The starting design was a nanobody against the small ribosomal subunit protein eS24 from a Thermoprotei archaeon.

Target sequence: MSSPKWTFEITKERENKLIGRKELLVLIKHVGMGTPARYEVRERIAKAFNIPIDLVYVRSLRTEYGKGESIAEVHIYNDPKRALAFEPEHIRIRNLPPEERKKVLEAKRRG

Starting nanobody, numbered sequentially along its chain: EVQLVESGGGLVQAGGSLRLSCVASGITISRSITAWYRQPPGNERDWVATIYRSLTFYADSVKGRFTVSRDNAKNTLYLQMNSLEPEDTATYYCWDNKKEIWGQGTLVTVSS

All structures and binding effects described here were computed, not measured.

CDR2 supplied much of the interface. The binder's Ile33 (CDR1), Thr50, Tyr52 and Phe57 (all CDR2) gathered around Phe49 on a target helix. Binder Arg53 and Leu55, also in CDR2, rested on the target's strand residue Glu13, while framework Tyr37 and Trp47 met the target's loop residue Asn50.

The first step, I33R with R53L, gave a poorer predicted binder. Ile33 had lain against target Ala48 and Phe49, and Arg53 against Glu13. The variant could not be placed reliably, perhaps because charge had moved from beside an acid to a nonpolar patch. The start remained the working design.

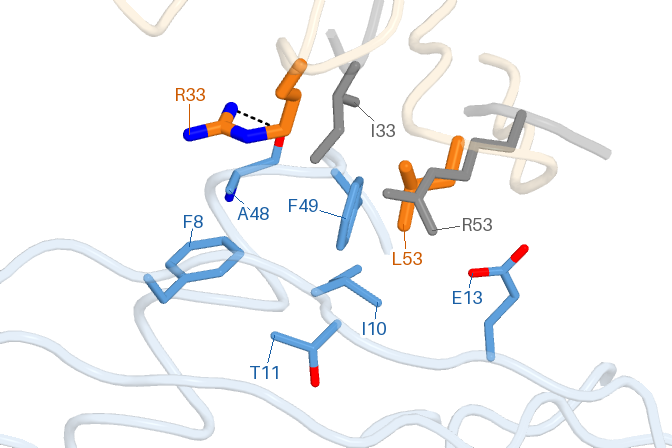
I33R and R53L near target Glu13, Ala48 and Phe49, with old side chains gray, new ones orange and target residues blue. Here and below, any dashes link polar atoms that lie close in one sampled model; some don't hold up in repeat predictions, and the text doesn't count them.

S54V with L55Y came out behind in the prediction and was dropped. Ser54 in CDR2 had only grazed target Glu13, whereas Leu55 had leaned on Glu13 and Lys22. Disturbing Leu55 seemed the likelier cost, but no dependable complex emerged to show it.

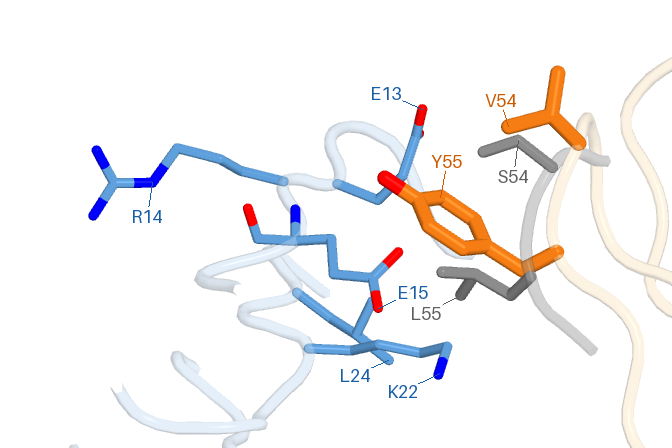
S54V and L55Y near target Glu13 and Lys22.

Y52L with F57Y also underperformed in silico, leaving the binding mode uncertain. Tyr52 had covered target Ile10 and Phe49, and Phe57 had touched Lys22, Phe49, Ile51 and Ile76. Removing one ring or adding a hydroxyl to the other could have upset this largely hydrophobic cluster.

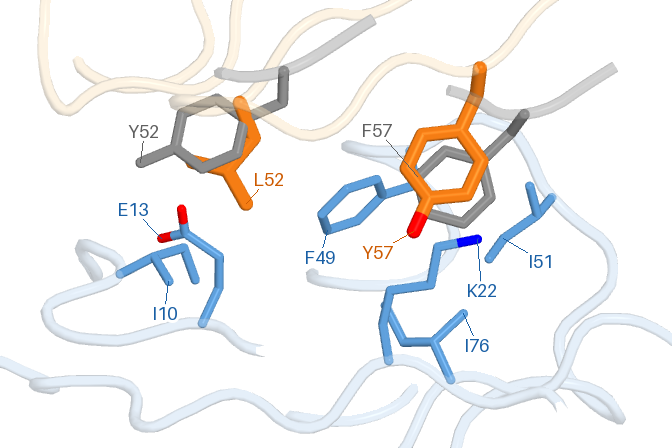
Y52L and F57Y near target Ile10, Phe49 and Ile51.

R53N with L55Y was predicted to impair binding and was set aside. Both original residues had contacted target Glu13, and their replacements had no clear placement. Either the lost positive charge or the bulkier, more polar tyrosine may have been responsible.

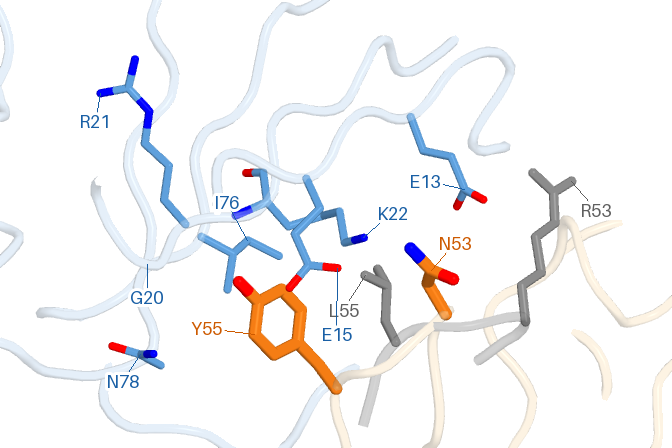
R53N and L55Y near target Glu13 and Lys22.

Y52F with N97E came out ahead in the prediction and became the working design. Phe52 kept tyrosine's contacts with target Ile10 and Phe49, nonpolar partners that plausibly suited a ring without a hydroxyl. In CDR3, Glu97 settled against target Ala48, which Asn97 had only brushed. Either replacement could have contributed.

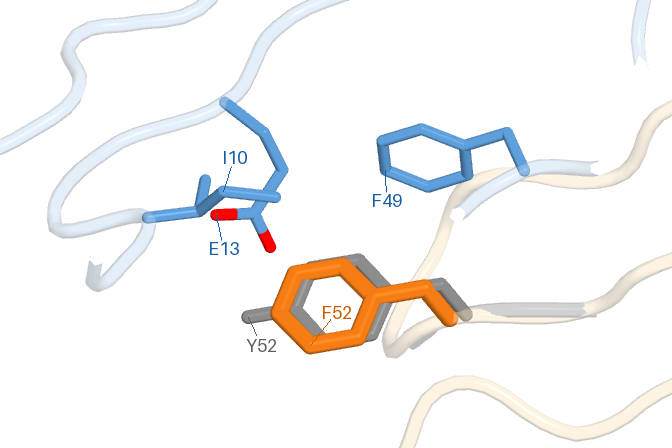
Y52F near target Ile10, Glu13 and Phe49.

F52L with L55F made a far poorer predicted binder, with no trustworthy pose, and was discarded. It took the ring off target Ile10 and Phe49 and introduced one where Leu55 had met Glu13 and Lys22. The two effects could not be separated.

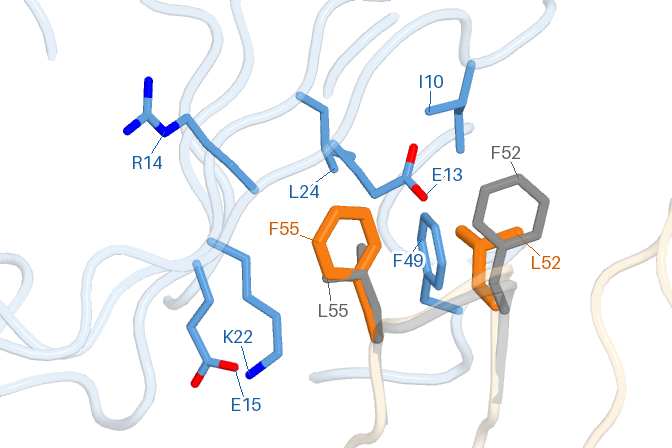
F52L and L55F, laid onto the earlier design's pose, near target Ile10, Glu13, Lys22 and Phe49.

T50A with F52K fell far behind the working design in the prediction. Alanine could not offer the hydroxyl of Thr50, a residue that had hydrogen-bonded to the backbone of target Phe49. Lysine brought charge to the Ile10 and Phe49 patch. Either might explain why no convincing complex formed.

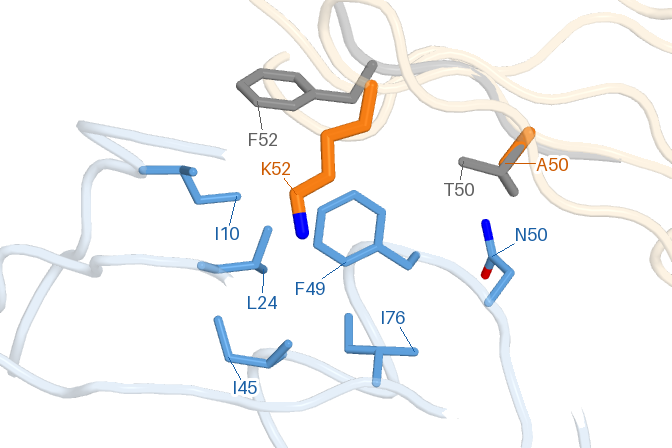
T50A and F52K, laid onto the earlier design's pose, near target Ile10 and Phe49.

R53S with L55M left predicted binding about unchanged and was not kept. In the working design, Arg53 formed a salt bridge with target Glu13 and a hydrogen bond to the Ile10 backbone; Ser53 instead hydrogen-bonded to Glu13. Met55 left Glu13, kept Lys22 and reached Leu24 and Phe49, while binder Phe57 lost Lys22. Gains and losses may have cancelled.

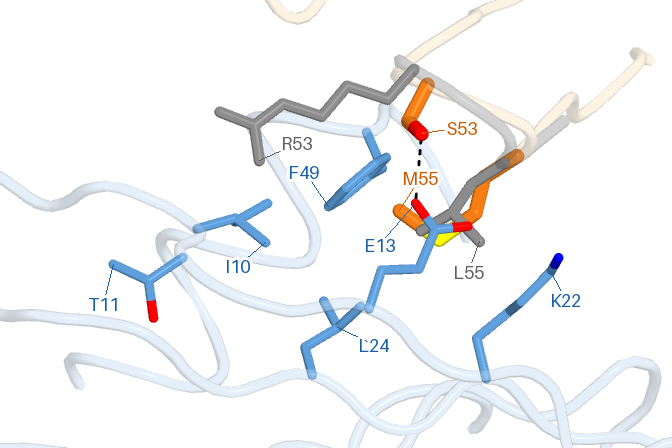
R53S and L55M near target Glu13, Lys22, Leu24 and Phe49.

I33M with F52Y was predicted to impair binding severely. It restored the hydroxyl near target Ile10 and Phe49 and put a flexible chain where Ile33 had met Ala48 and Phe49. The pose became uncertain, although tyrosine had been accommodated at the start, so methionine may have shared the blame.

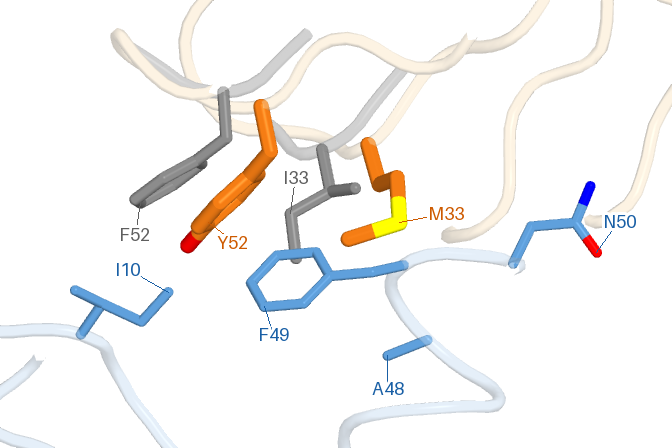
I33M and F52Y near target Ile10, Ala48 and Phe49.

S54T with E97G underperformed in silico and was abandoned. Thr54 skimmed target Glu13 just as serine had, but Gly97 lost glutamate's contact with Ala48. This suggested that a side chain at binder position 97 was useful.

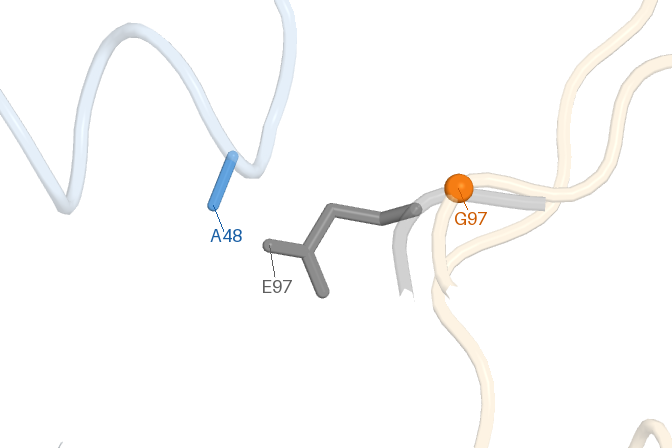
E97G near target Ala48.

I33V with L55V gave a much poorer predicted binder that could not be positioned reliably. Both side chains became shorter, possibly loosening the fit against target Ala48 and Phe49 on the helix and Glu13 and Lys22 on the strands.

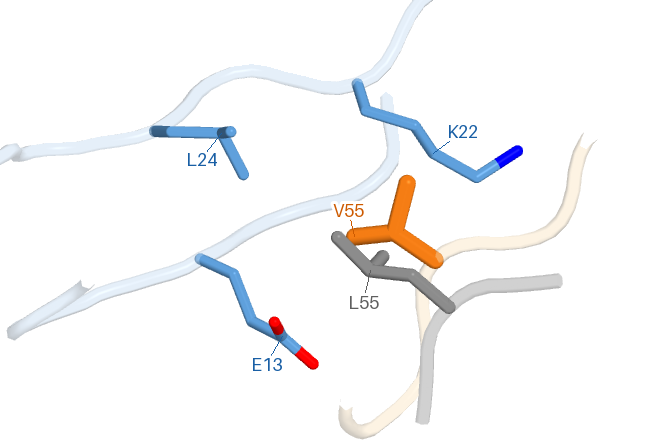
L55V near target Glu13, Lys22 and Leu24.

S54A with L55R came out far behind in the prediction, without a credible pose. Ser54 had little contact to lose. Arginine in place of Leu55 might have paired with target Glu13, but repulsion from Lys22 may have outweighed that.

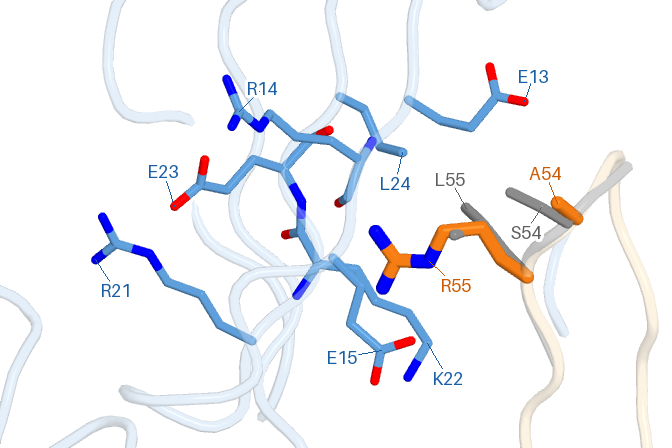
S54A and L55R, laid onto the earlier design's pose, near target Glu13, Arg14 and Lys22.

L55N with F57L underperformed badly in silico, leaving the working design in place. The replacements reduced the nonpolar surface available to target Glu13 and Lys22, and to Phe49, Ile51 and Ile76. That may be why no well-defined complex resulted.

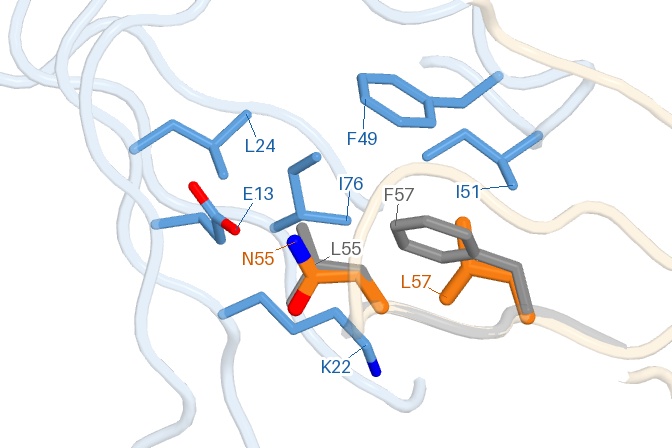
L55N and F57L, laid onto the earlier design's pose, near target Lys22, Phe49 and Ile51.

L55F with E100Q was predicted to improve binding greatly and became the working design. Phe55 retained target Glu13 and Lys22, perhaps covering their aliphatic stems better than leucine. In CDR3, Gln100 grazed target Ser2, where Glu100 had had no lasting partner. Binder Ile33 gained Ile10 and Phe52 gained Glu13, though Thr50 lost its backbone hydrogen bond and Phe57 lost Ile76. Credit belonged to the pair, but the result suggested that Leu52 had been the liability when L55F was tried before.

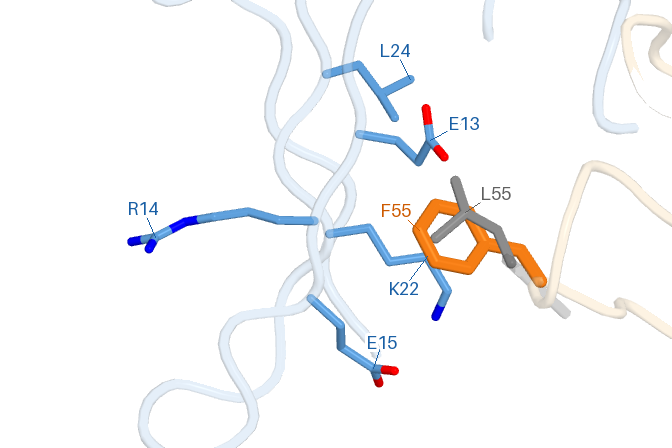
L55F near target Glu13, Arg14 and Lys22.

F52I with Q100N was a far poorer predicted binder and was not adopted. Phe52 had spanned target Ile10, Glu13 and Phe49, whereas Gln100 had scarcely reached Ser2. The missing ring was thus the likelier reason that the pose became unreliable.

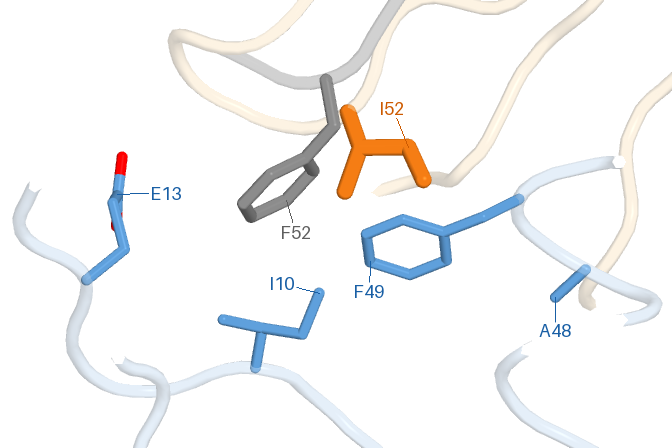
F52I near target Ile10, Glu13 and Phe49.

S30D with T34L outperformed the working design in silico and replaced it. Neither CDR1 position touched the target steadily before or after. However, binder Arg31 gained packing and a backbone hydrogen bond with target Thr11, and Phe55 reached Arg14. An indirect adjustment of the loops was plausible, though the contacts did not reveal how it arose.

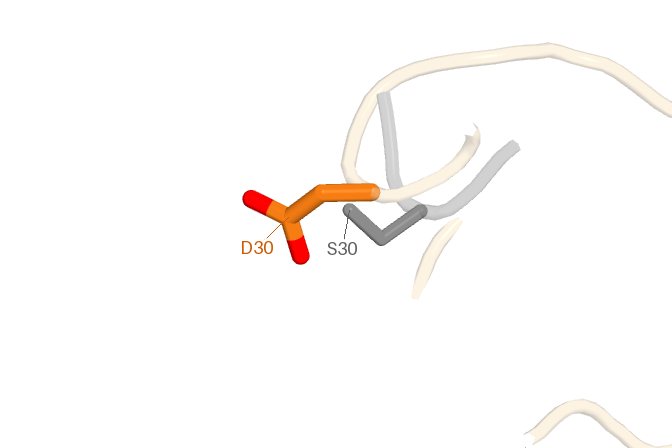
S30D, with no target residue close enough to be drawn.

F52L with F55I came out far behind in the prediction and was dropped. Leu52 kept target Ile10 and Phe49 but lost Glu13, and Ile55 exchanged Arg14 for Leu24 and Phe49. Binder Arg31 lost its hold on Ile10 and Thr11. A new Ser54 hydrogen bond to Glu13 and Phe57's return to Ile76 evidently did not compensate.

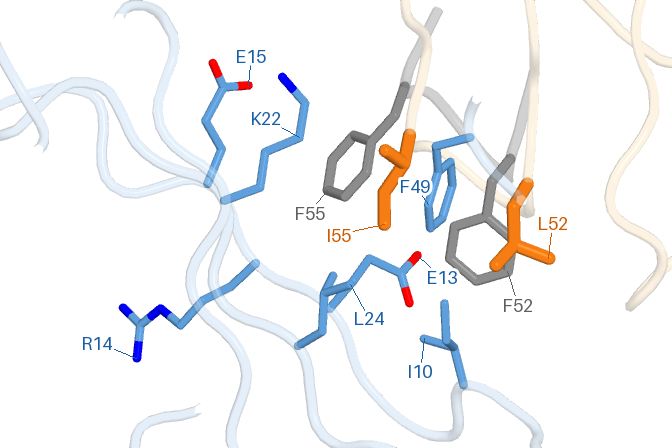
F52L and F55I near target Ile10, Glu13, Arg14, Leu24 and Phe49.

The best design carried S30D, T34L, Y52F, L55F, N97E and E100Q. It was a far better predicted binder than the start, with a confidently modelled interface.

Final sequence: EVQLVESGGGLVQAGGSLRLSCVASGITIDRSILAWYRQPPGNERDWVATIFRSFTFYADSVKGRFTVSRDNAKNTLYLQMNSLEPEDTATYYCWDEKKQIWGQGTLVTVSS

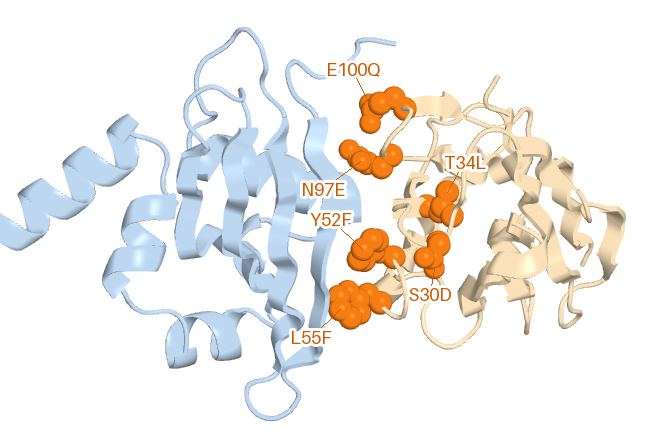
The final complex, with the target pale blue, the binder pale orange and side chains that differ from the start as orange spheres.

The predictions favored hydrophobic coverage of target Ile10 and Phe49, supplied by binder Ile33 and Phe52, with Phe57 bridging Phe49, Ile51 and Lys22. They also favored Phe55 lying across target Glu13, Arg14 and Lys22, although methionine was tolerated there alongside Ser53.

Polar partners surrounded this core. Binder Arg31 hydrogen-bonded to the backbone of target Ile10 and Thr11 and joined Arg53 in salt bridges to Glu13. Tyr37 and Thr50 hydrogen-bonded to target Asn50, which Trp47 also touched. Glu97 met target Phe8 and Ala48 and paired with Arg44, while Gln100 rested on Pro4.

Because every step combined two replacements, single-residue preferences remained inferences. The predictions argued against charge at binder positions 33, 52 and 55, against trading the rings at 52, 55 and 57 for smaller branched side chains, against tyrosine at 55, and against glycine at 97. Overall, they favored a phenylalanine-rich CDR2 flanked by complementary charges.